# Side-chain replacements in a nanobody against arsenate reductase

A surface that mixes charged, polar and hydrophobic groups poses a chemical problem: a binder must cover the greasy parts while compensating the polar ones for the water it displaces. The largely helical site considered here, on arsenate reductase (glutaredoxin), is such a surface. All structures and binding outcomes below were computed, and none was measured.

Target sequence: MSYIYYHNPRCRKSRETLEFLKEKGVEPELFFYLKTPPSFSELKEVIEKLGIKPLELIRKNEKIYKEQFKGKDFTDDQWIEIMVENPKLIERPILITEEKAVIGRPKENVLELI

Starting nanobody: QWQLVESGGGLVQAGGSLRLSCTASGFTISGLRPGWYRQTAGNEREWVAFILLSDVTMYADSVKGRFTISRDNAKNTVYLQMNSLKPEDTAVYYCATGGEGVNRETGAADYWGQGTPVTVSS

Backbone model:
Amino acid sequence: MSYIYYHNPRCRKSRETLEFLKEKGVEPELFFYLKTPPSFSELKEVIEKLGIKPLELIRKNEKIYKEQFKGKDFTDDQWIEIMVENPKLIERPILITEEKAVIGRPKENVLELI
Amino acid sequence: QWQLVESGGGLVQAGGSLRLSCTASGFTISGLRPGWYRQTAGNEREWVAFILLSDVTMYADSVKGRFTISRDNAKNTVYLQMNSLKPEDTAVYYCATGGEGVNRETGAADYWGQGTPVTVSS
């Protein structure tokens, strides 16, 4: 089973969920999305696997979201492009398989995929 | 050979306006994400404004509400309308664009212009 993990090492939940995966015998491939943002097509695929609307993946407490994007009537593709350009808006961690993805908040959500 | 050429810079009094233009040759900006950066005498280049592929615009906090970025794809040109100018806006303004791998926070871009100086006098 191949796993990809959207990781922010400065985020406690991202670190905690990764340790939880290791305790369960899962060593995912780490993707440091803040250093190397995903492409538009990569993030769109992740969101399809998550089964959510793109806006639901956005961290709404971020200053740039509140000041420049909140309340705007953007399309799904526009929200994806906004996240690609502003990767700190992407909620983390995310565990991804070939068919499905989950947001690892709380960490127990990853049990759905392992 | 690709080129980005800025124009429209100059000297203006505080409270005034300038419109910068950036014309691309050798490639098409409609498939890229063009933007403006500026560099002050403190040597840090900072982003000012971007247009995404889907025409979403974004601005630095320091210019939001005063500056407007736009583009005319038929002319292969990006504009920066700068209103209510302040002495703090004095800088060399650079047009830049990129596709994959451009990082707004680091100022990395695939293509850069040579810059156009803007001086705002008090």
């Amino acid at each position: 089973m191949s796993y990809i993990y959207y990781h922010n090492p400065r985020c406690r939940k991202s670190r905690e969920t990764l340790e939880f995966l290791k305790e369960k015998g899962v060593e995912p491939e780490l993707f440091f999305y803040l250093k190397t943002p995903p492409s538009f097509s990569e993030l769109k695929e992740v969101i399809e696997k998550l089964g959510i609307k793109p806006l639901e993946l956005i961290r709404k407490n971020e200053k740039i979201y509140k000041e420049q994007f909140k309340g705007k009537d953007f399309t799904d593709d526009q929200w994806i492009e906004i996240m690609v350009e502003n990767p700190k808006l992407i909620e983390r961690p995310i565990l991804i398989t070939e068919e499905k993805a989950v947001i690892g908040r709380p960490k127990e959500n990853v049990l759905e995929l392992i | 050979q690709w080129q980005l050429v800025e124009s429209g810079g100059g000297l203006v009094q505080a409270g005034g306006s300038l419109r910068l233009s950036c014309t691309a040759s050798g490639f098409t900006i409609s498939g890229l994400r063009p933007g403006w950066y500026r560099q002050t005498a403190g040597n840090e280049r900072e982003w000012v404004a971007f247009i995404l592929l889907s025409d979403v615009t974004m601005y630095a906090d320091s210019v939001k509400g005063r500056f407007t970025i736009s583009r005319d794809n038929a002319k292969n040109t990006v504009y920066l309308q700068m209103n209510s100018l302040k002495p703090e806006d004095t800088a060399v303004y650079y047009c830049a664009t990129g596709g994959e791998g451009v990082n707004r926070e680091t100022g990395a871009a695939d293509y850069w212009g040579q810059g156009t100086p803007v001086t705002v006098s008090s």

Residues are numbered sequentially along each chain, not by an antibody scheme. Each mutant was built from and compared with the best design so far, called the reference.

## S54D

The binder's Ser54, in the CDR2 loop, had no assignable contacts, because the starting design could not be placed reliably on the target. The S54D mutant was predicted to leave the nanobody less able to bind. Its placement was also uncertain, so the loss could not be traced to any encounter made by the new negative charge.

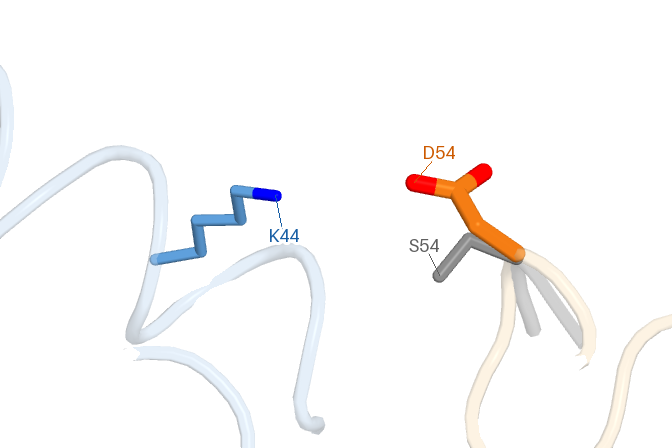
S54D near target Lys44, with the reference laid onto the mutant's pose (old side chain gray, new one orange, target residues blue). Dashes in these pictures mark polar contacts in a single prediction; the text goes by what most predictions agree on, which may be fewer bonds.

## L52S

Binder Leu52, also in CDR2 and without known partners, became a small, polar serine. The modelled effect of L52S was to reduce binding relative to the reference. No dependable pose emerged, leaving the loss of hydrophobic surface as only a possible cause.

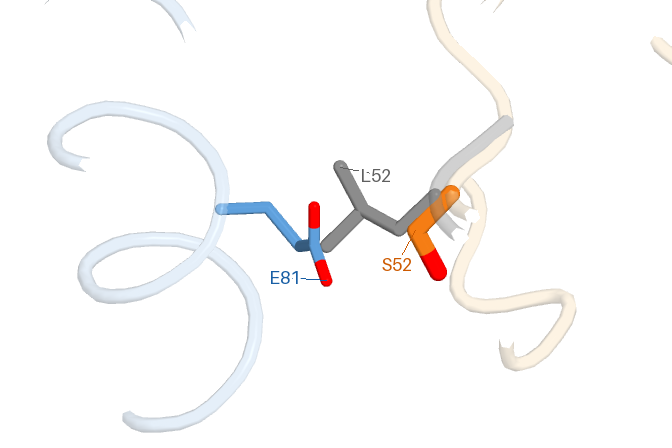
L52S near target Glu81, with the reference laid onto the mutant's pose.

## S54A

Here S54A was examined, removing the hydroxyl from binder Ser54, whose contacts were undefined. Predicted binding was diminished by it. The hydroxyl may have served as a hydrogen-bonding group, but the mutant gave no trustworthy structure in which to check.

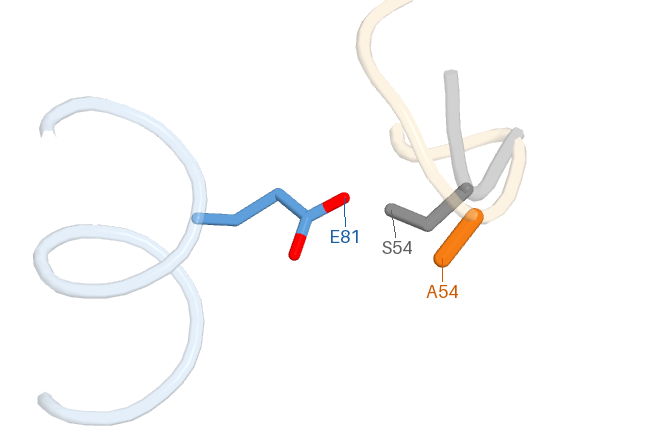
S54A near target Glu81, with the reference superimposed on the mutant.

## M58D

Binder Met58 in CDR2, likewise without defined contacts, became aspartate. The M58D mutant was expected to be less able to bind the target. Its orientation stayed unresolved, although a short carboxylate is generally a poor substitute for a flexible, nonpolar chain.

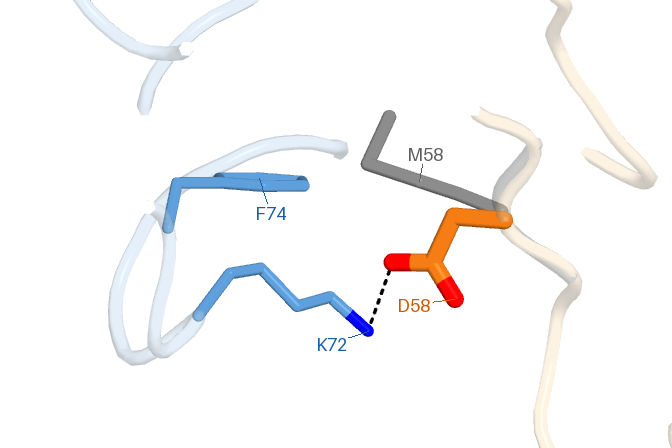
M58D near target Lys72 and Phe74, with the reference laid onto the mutant's pose.

## L52R

Binder Leu52, still without an assigned partner, was exchanged for a long, positively charged arginine. What L52R did to computed binding was reduce it. The mutant had no reliable placement, and so no contacts to explain the result.

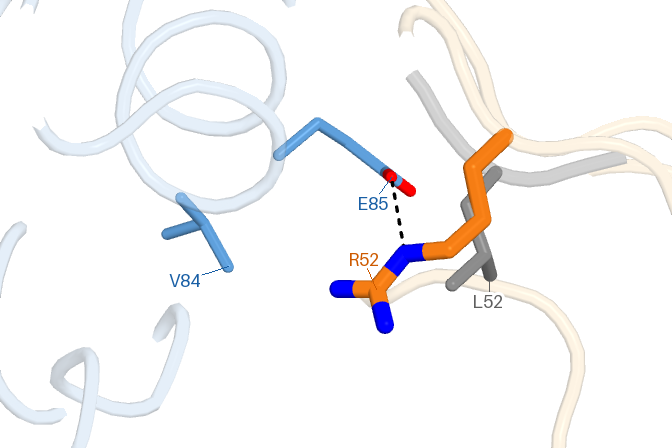
L52R near target Val84 and Glu85, with the reference superimposed on the mutant.

## R33Q

R33Q neutralized binder Arg33, a CDR1 residue whose partners were unknown. Modelled binding was weakened by it, and the starting design remained the reference. The positive charge may have been useful, though this complex was also too uncertain to show how.

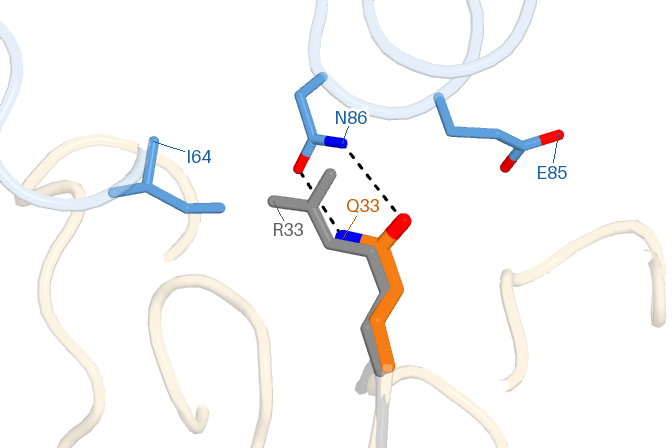
R33Q near target Ile64, Glu85 and Asn86, with the reference laid onto the mutant's pose.

## N103R

Binder Asn103 in CDR3, with no established contacts, became arginine. The N103R mutant was predicted to leave the nanobody far better able to bind, and it became the reference.

The complex now had a well-defined pose. Arg103 rested against target Pro37 and Val84, hydrogen-bonded to the Val84 backbone and formed a salt bridge with target Glu85. Arginine probably suited this spot because its long stem can lie along nonpolar groups while its charged tip reaches oxygens beyond the range of asparagine.

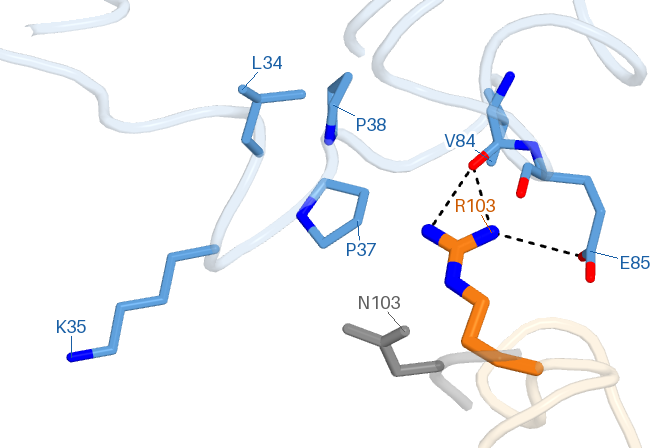
N103R with target Leu34, Lys35, Pro37, Pro38, Val84 and Glu85.

## L53V+V102F

Binder Leu53 in CDR2 hydrogen-bonded through its backbone to target Glu81, while binder Val102 in CDR3 only grazed target Glu85. The computed effect of L53V+V102F was to improve binding, and both replacements were carried forward.

Val53 kept the backbone bond, and Phe102 still only brushed Glu85. The contacts therefore did not explain the gain, and neither replacement could be credited alone.

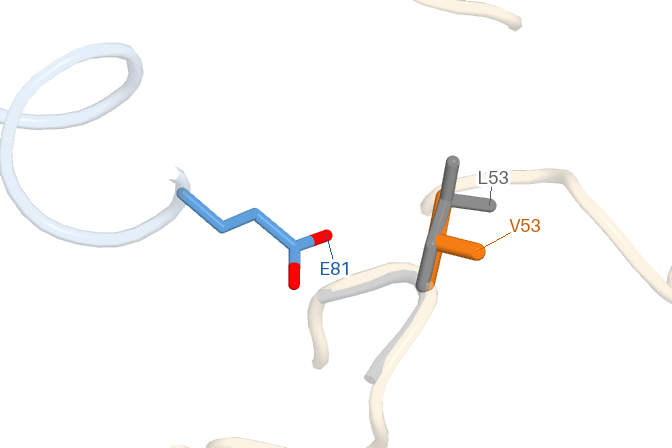
L53V beside target Glu81.

## S54R

In the reference, binder Ser54 lay against target Gln78, made backbone hydrogen bonds to Gln78 and target Glu81, and also bonded to Glu81 through its hydroxyl. When S54R was examined, predicted binding was essentially unaffected, and serine was retained.

Arg54 kept the backbone bonds, formed a salt bridge with Glu81 and spread across target Phe40, Asp77, Gln78 and Glu81. Elsewhere, binder Phe50 lost its packing against target Glu85, and binder Glu100 lost its bond to the Phe40 backbone. The local gains and distant losses may have cancelled.

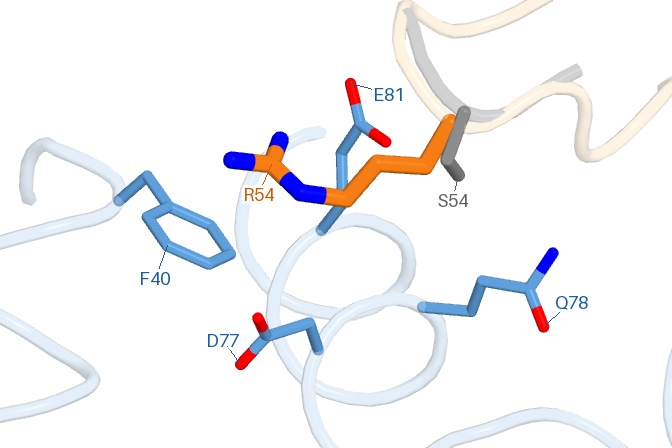
S54R with target Phe40, Asp77, Gln78 and Glu81.

## M58F

Binder Met58, which nestled against target Phe69 and Glu85, became phenylalanine. The M58F mutant was predicted to be far less able to bind, and it could no longer be positioned with confidence. Since aspartate had also fared worse, this position may need a side chain that is both nonpolar and pliable, which a rigid ring is not.

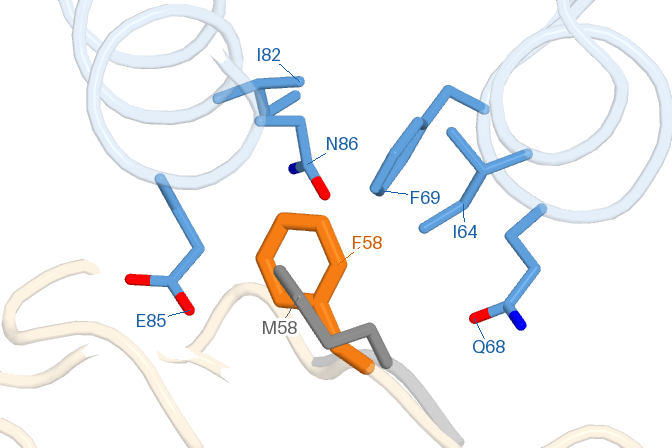
M58F laid onto the reference pose, among target Ile64, Gln68, Phe69, Ile82, Glu85 and Asn86.

## E100K

Binder Glu100 in CDR3 touched target Ser39 and hydrogen-bonded to the backbone of target Phe40. What E100K did to modelled binding was reduce it sharply. No reliable pose remained. A carboxylate can accept a hydrogen bond from a backbone amide, whereas lysine's charged tip cannot, so the replacement probably removed an anchor.

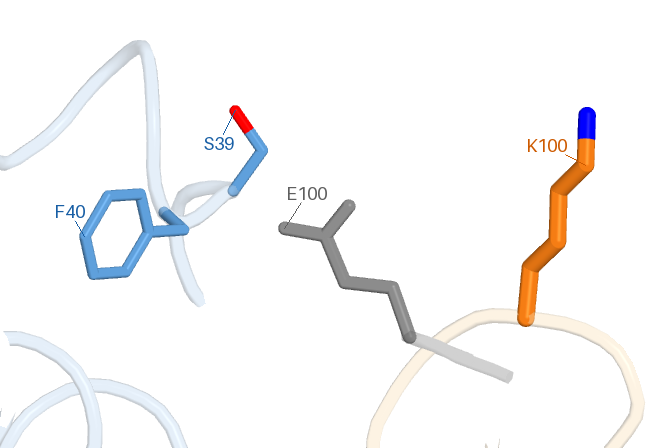
E100K laid onto the reference pose, beside target Ser39 and Phe40.

## P34G

P34G replaced binder Pro34, a CDR1 residue with no persistent target contact. Computed binding was enhanced by it, and this mutant became the reference. Gly34 made no lasting contact either, so any explanation is indirect: glycine's backbone freedom may have let neighboring residues settle more favorably.

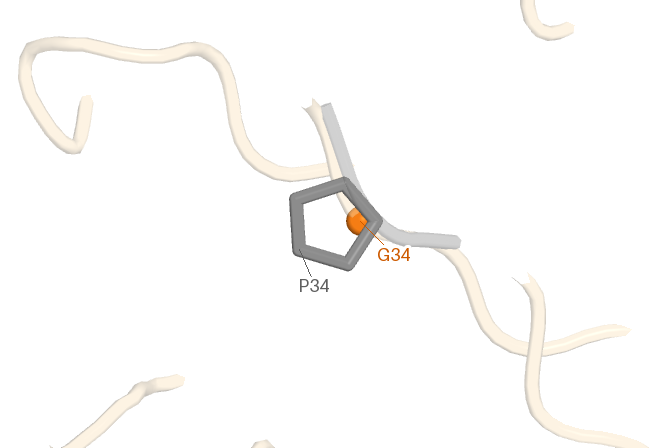
P34G, with no target residue close enough to be drawn.

## F50R+R103H

Binder Phe50 in CDR2 leaned on target Glu85. Binder Arg103 by now lay against target Pro37 and Glu85 and hydrogen-bonded to the target backbone at Val84 and Glu85. The F50R+R103H mutant was expected to leave the nanobody less able to bind, and it was not kept.

Arg50 formed a salt bridge with Glu85, but binder Arg104 lost its own. His103 touched Pro37 and Val84 and kept the backbone bond to Val84, though not to Glu85. Competition between the arginines or histidine's shorter reach could have been responsible.

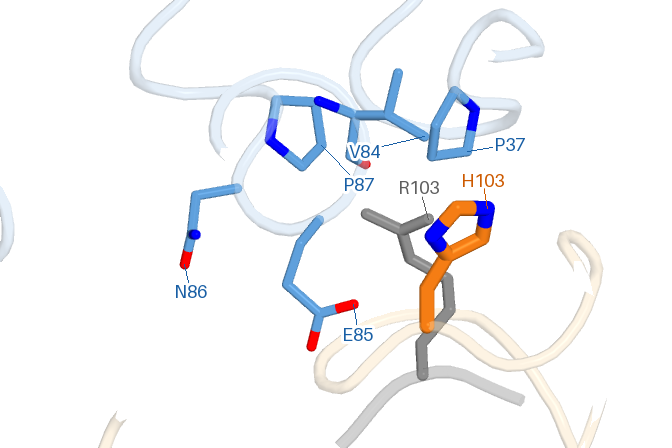
R103H with target Pro37, Val84, Glu85, Asn86 and Pro87.

## R104M

Binder Arg104 in CDR3 held target Glu85 by a salt bridge and a backbone hydrogen bond, and also hydrogen-bonded to target Asn86. The predicted effect of R104M was to reduce binding. Met104 kept the backbone bond and rested on Glu85, but the side chain's polar interactions vanished, suggesting that packing could not substitute for them.

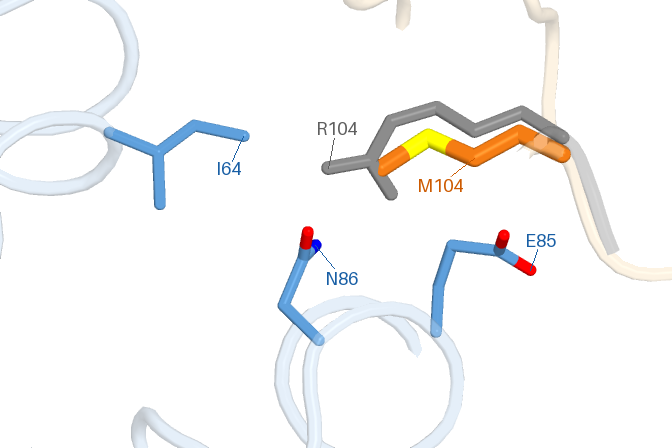
R104M with target Ile64, Glu85 and Asn86.

## F50L+R103Y

F50L+R103Y altered binder Phe50, which contacted target Glu85, and binder Arg103, which touched target Pro37 and Glu85 and bonded to the nearby backbone. Modelled binding was greatly diminished by the pair.

Leu50 still met Glu85, and Tyr103 lay against target Pro37 and Val84 without hydrogen-bonding to the backbone. Losing those bonds was a plausible cause, although the smaller side chain at position 50 may have contributed.

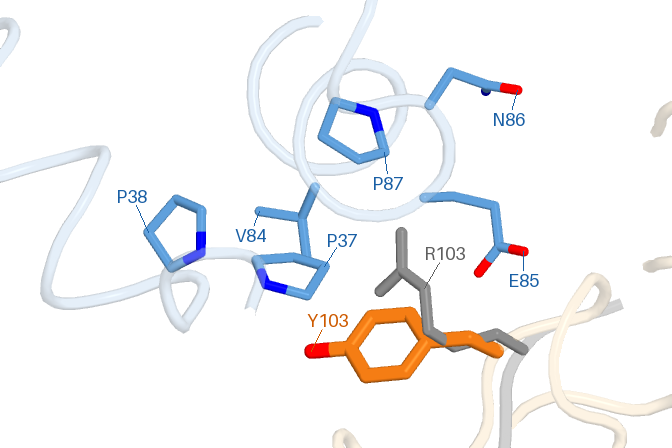
R103Y with target Pro37, Pro38, Val84, Glu85, Asn86 and Pro87.

## L52A

Binder Leu52 sat against target Glu81 and Glu85. The L52A mutant was predicted to be less able to bind, so leucine stayed.

Ala52 reached only Glu81. Binder Ser54 lost its contacts with target Gln78, and binder Arg104 lost its backbone bond to Glu85. New packing of binder Arg33 against Glu85, and of binder Lys64 against target Glu67, apparently did not compensate. Together with the serine and arginine results, this suggested that leucine's nonpolar bulk supported the surrounding interface.

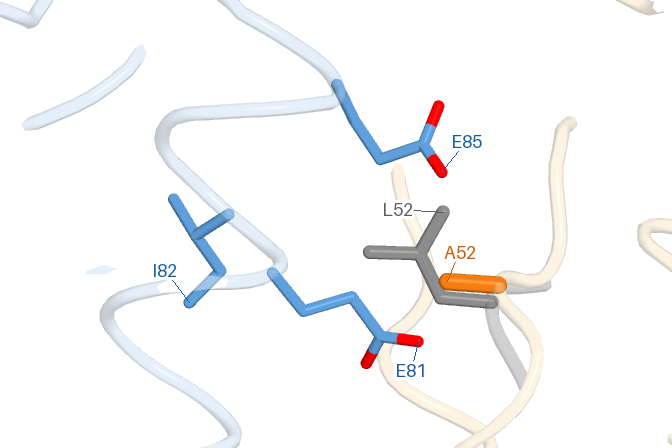
L52A with target Glu81, Ile82 and Glu85.

## What this target wants from a binder

The best design of the series carried P34G+L53V+V102F+N103R. It was predicted to bind far better than the start, with a confidently modelled interface.

Final nanobody: QWQLVESGGGLVQAGGSLRLSCTASGFTISGLRGGWYRQTAGNEREWVAFILVSDVTMYADSVKGRFTISRDNAKNTVYLQMNSLKPEDTAVYYCATGGEGFRRETGAADYWGQGTPVTVSS

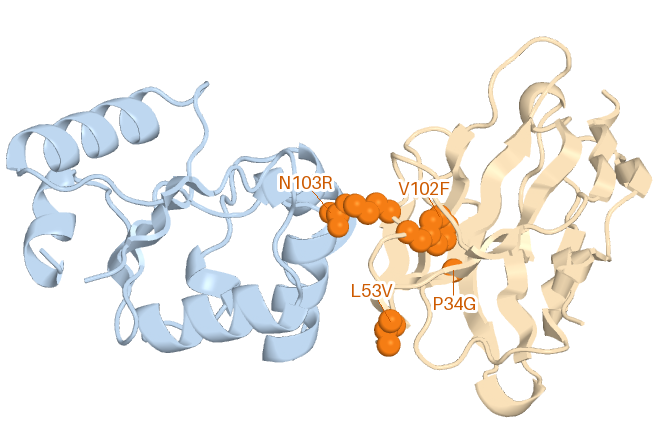
The final complex, with the target pale blue, the binder pale orange and side chains that differ from the start as orange spheres.

The predictions favored surrounding target Glu85 with both charge and nonpolar bulk: salt bridges from binder Arg33 and Arg104, and packing from binder Phe50, Leu52 and Met58. In CDR3, they favored arginine at 103 to reach the target backbone at Val84 and Glu85, and glutamate at 100 to accept a bond from target Phe40.

In CDR2, backbone bonds from binder positions 53 and 54 engaged target Glu81, with serine or arginine acceptable at 54. Binder Val56 covered target Phe74, Gln78 and Ile82, while framework Asp61 and Lys64 paired with target Lys63 and Glu67, respectively, although these positions were never varied. Gly34 and the Val53 and Phe102 pair were favored in the binder for reasons the contacts did not reveal.

The predictions disfavored shrinking or charging binder Leu52, placing aspartate or alanine at 54, placing aspartate or phenylalanine at 58, neutralizing Arg33 or Arg104, and both joint replacements of Phe50 and Arg103. Despite the target's glutamates, added positive charge was no general remedy, as E100K showed: each charge seemed to need a suitable partner within reach.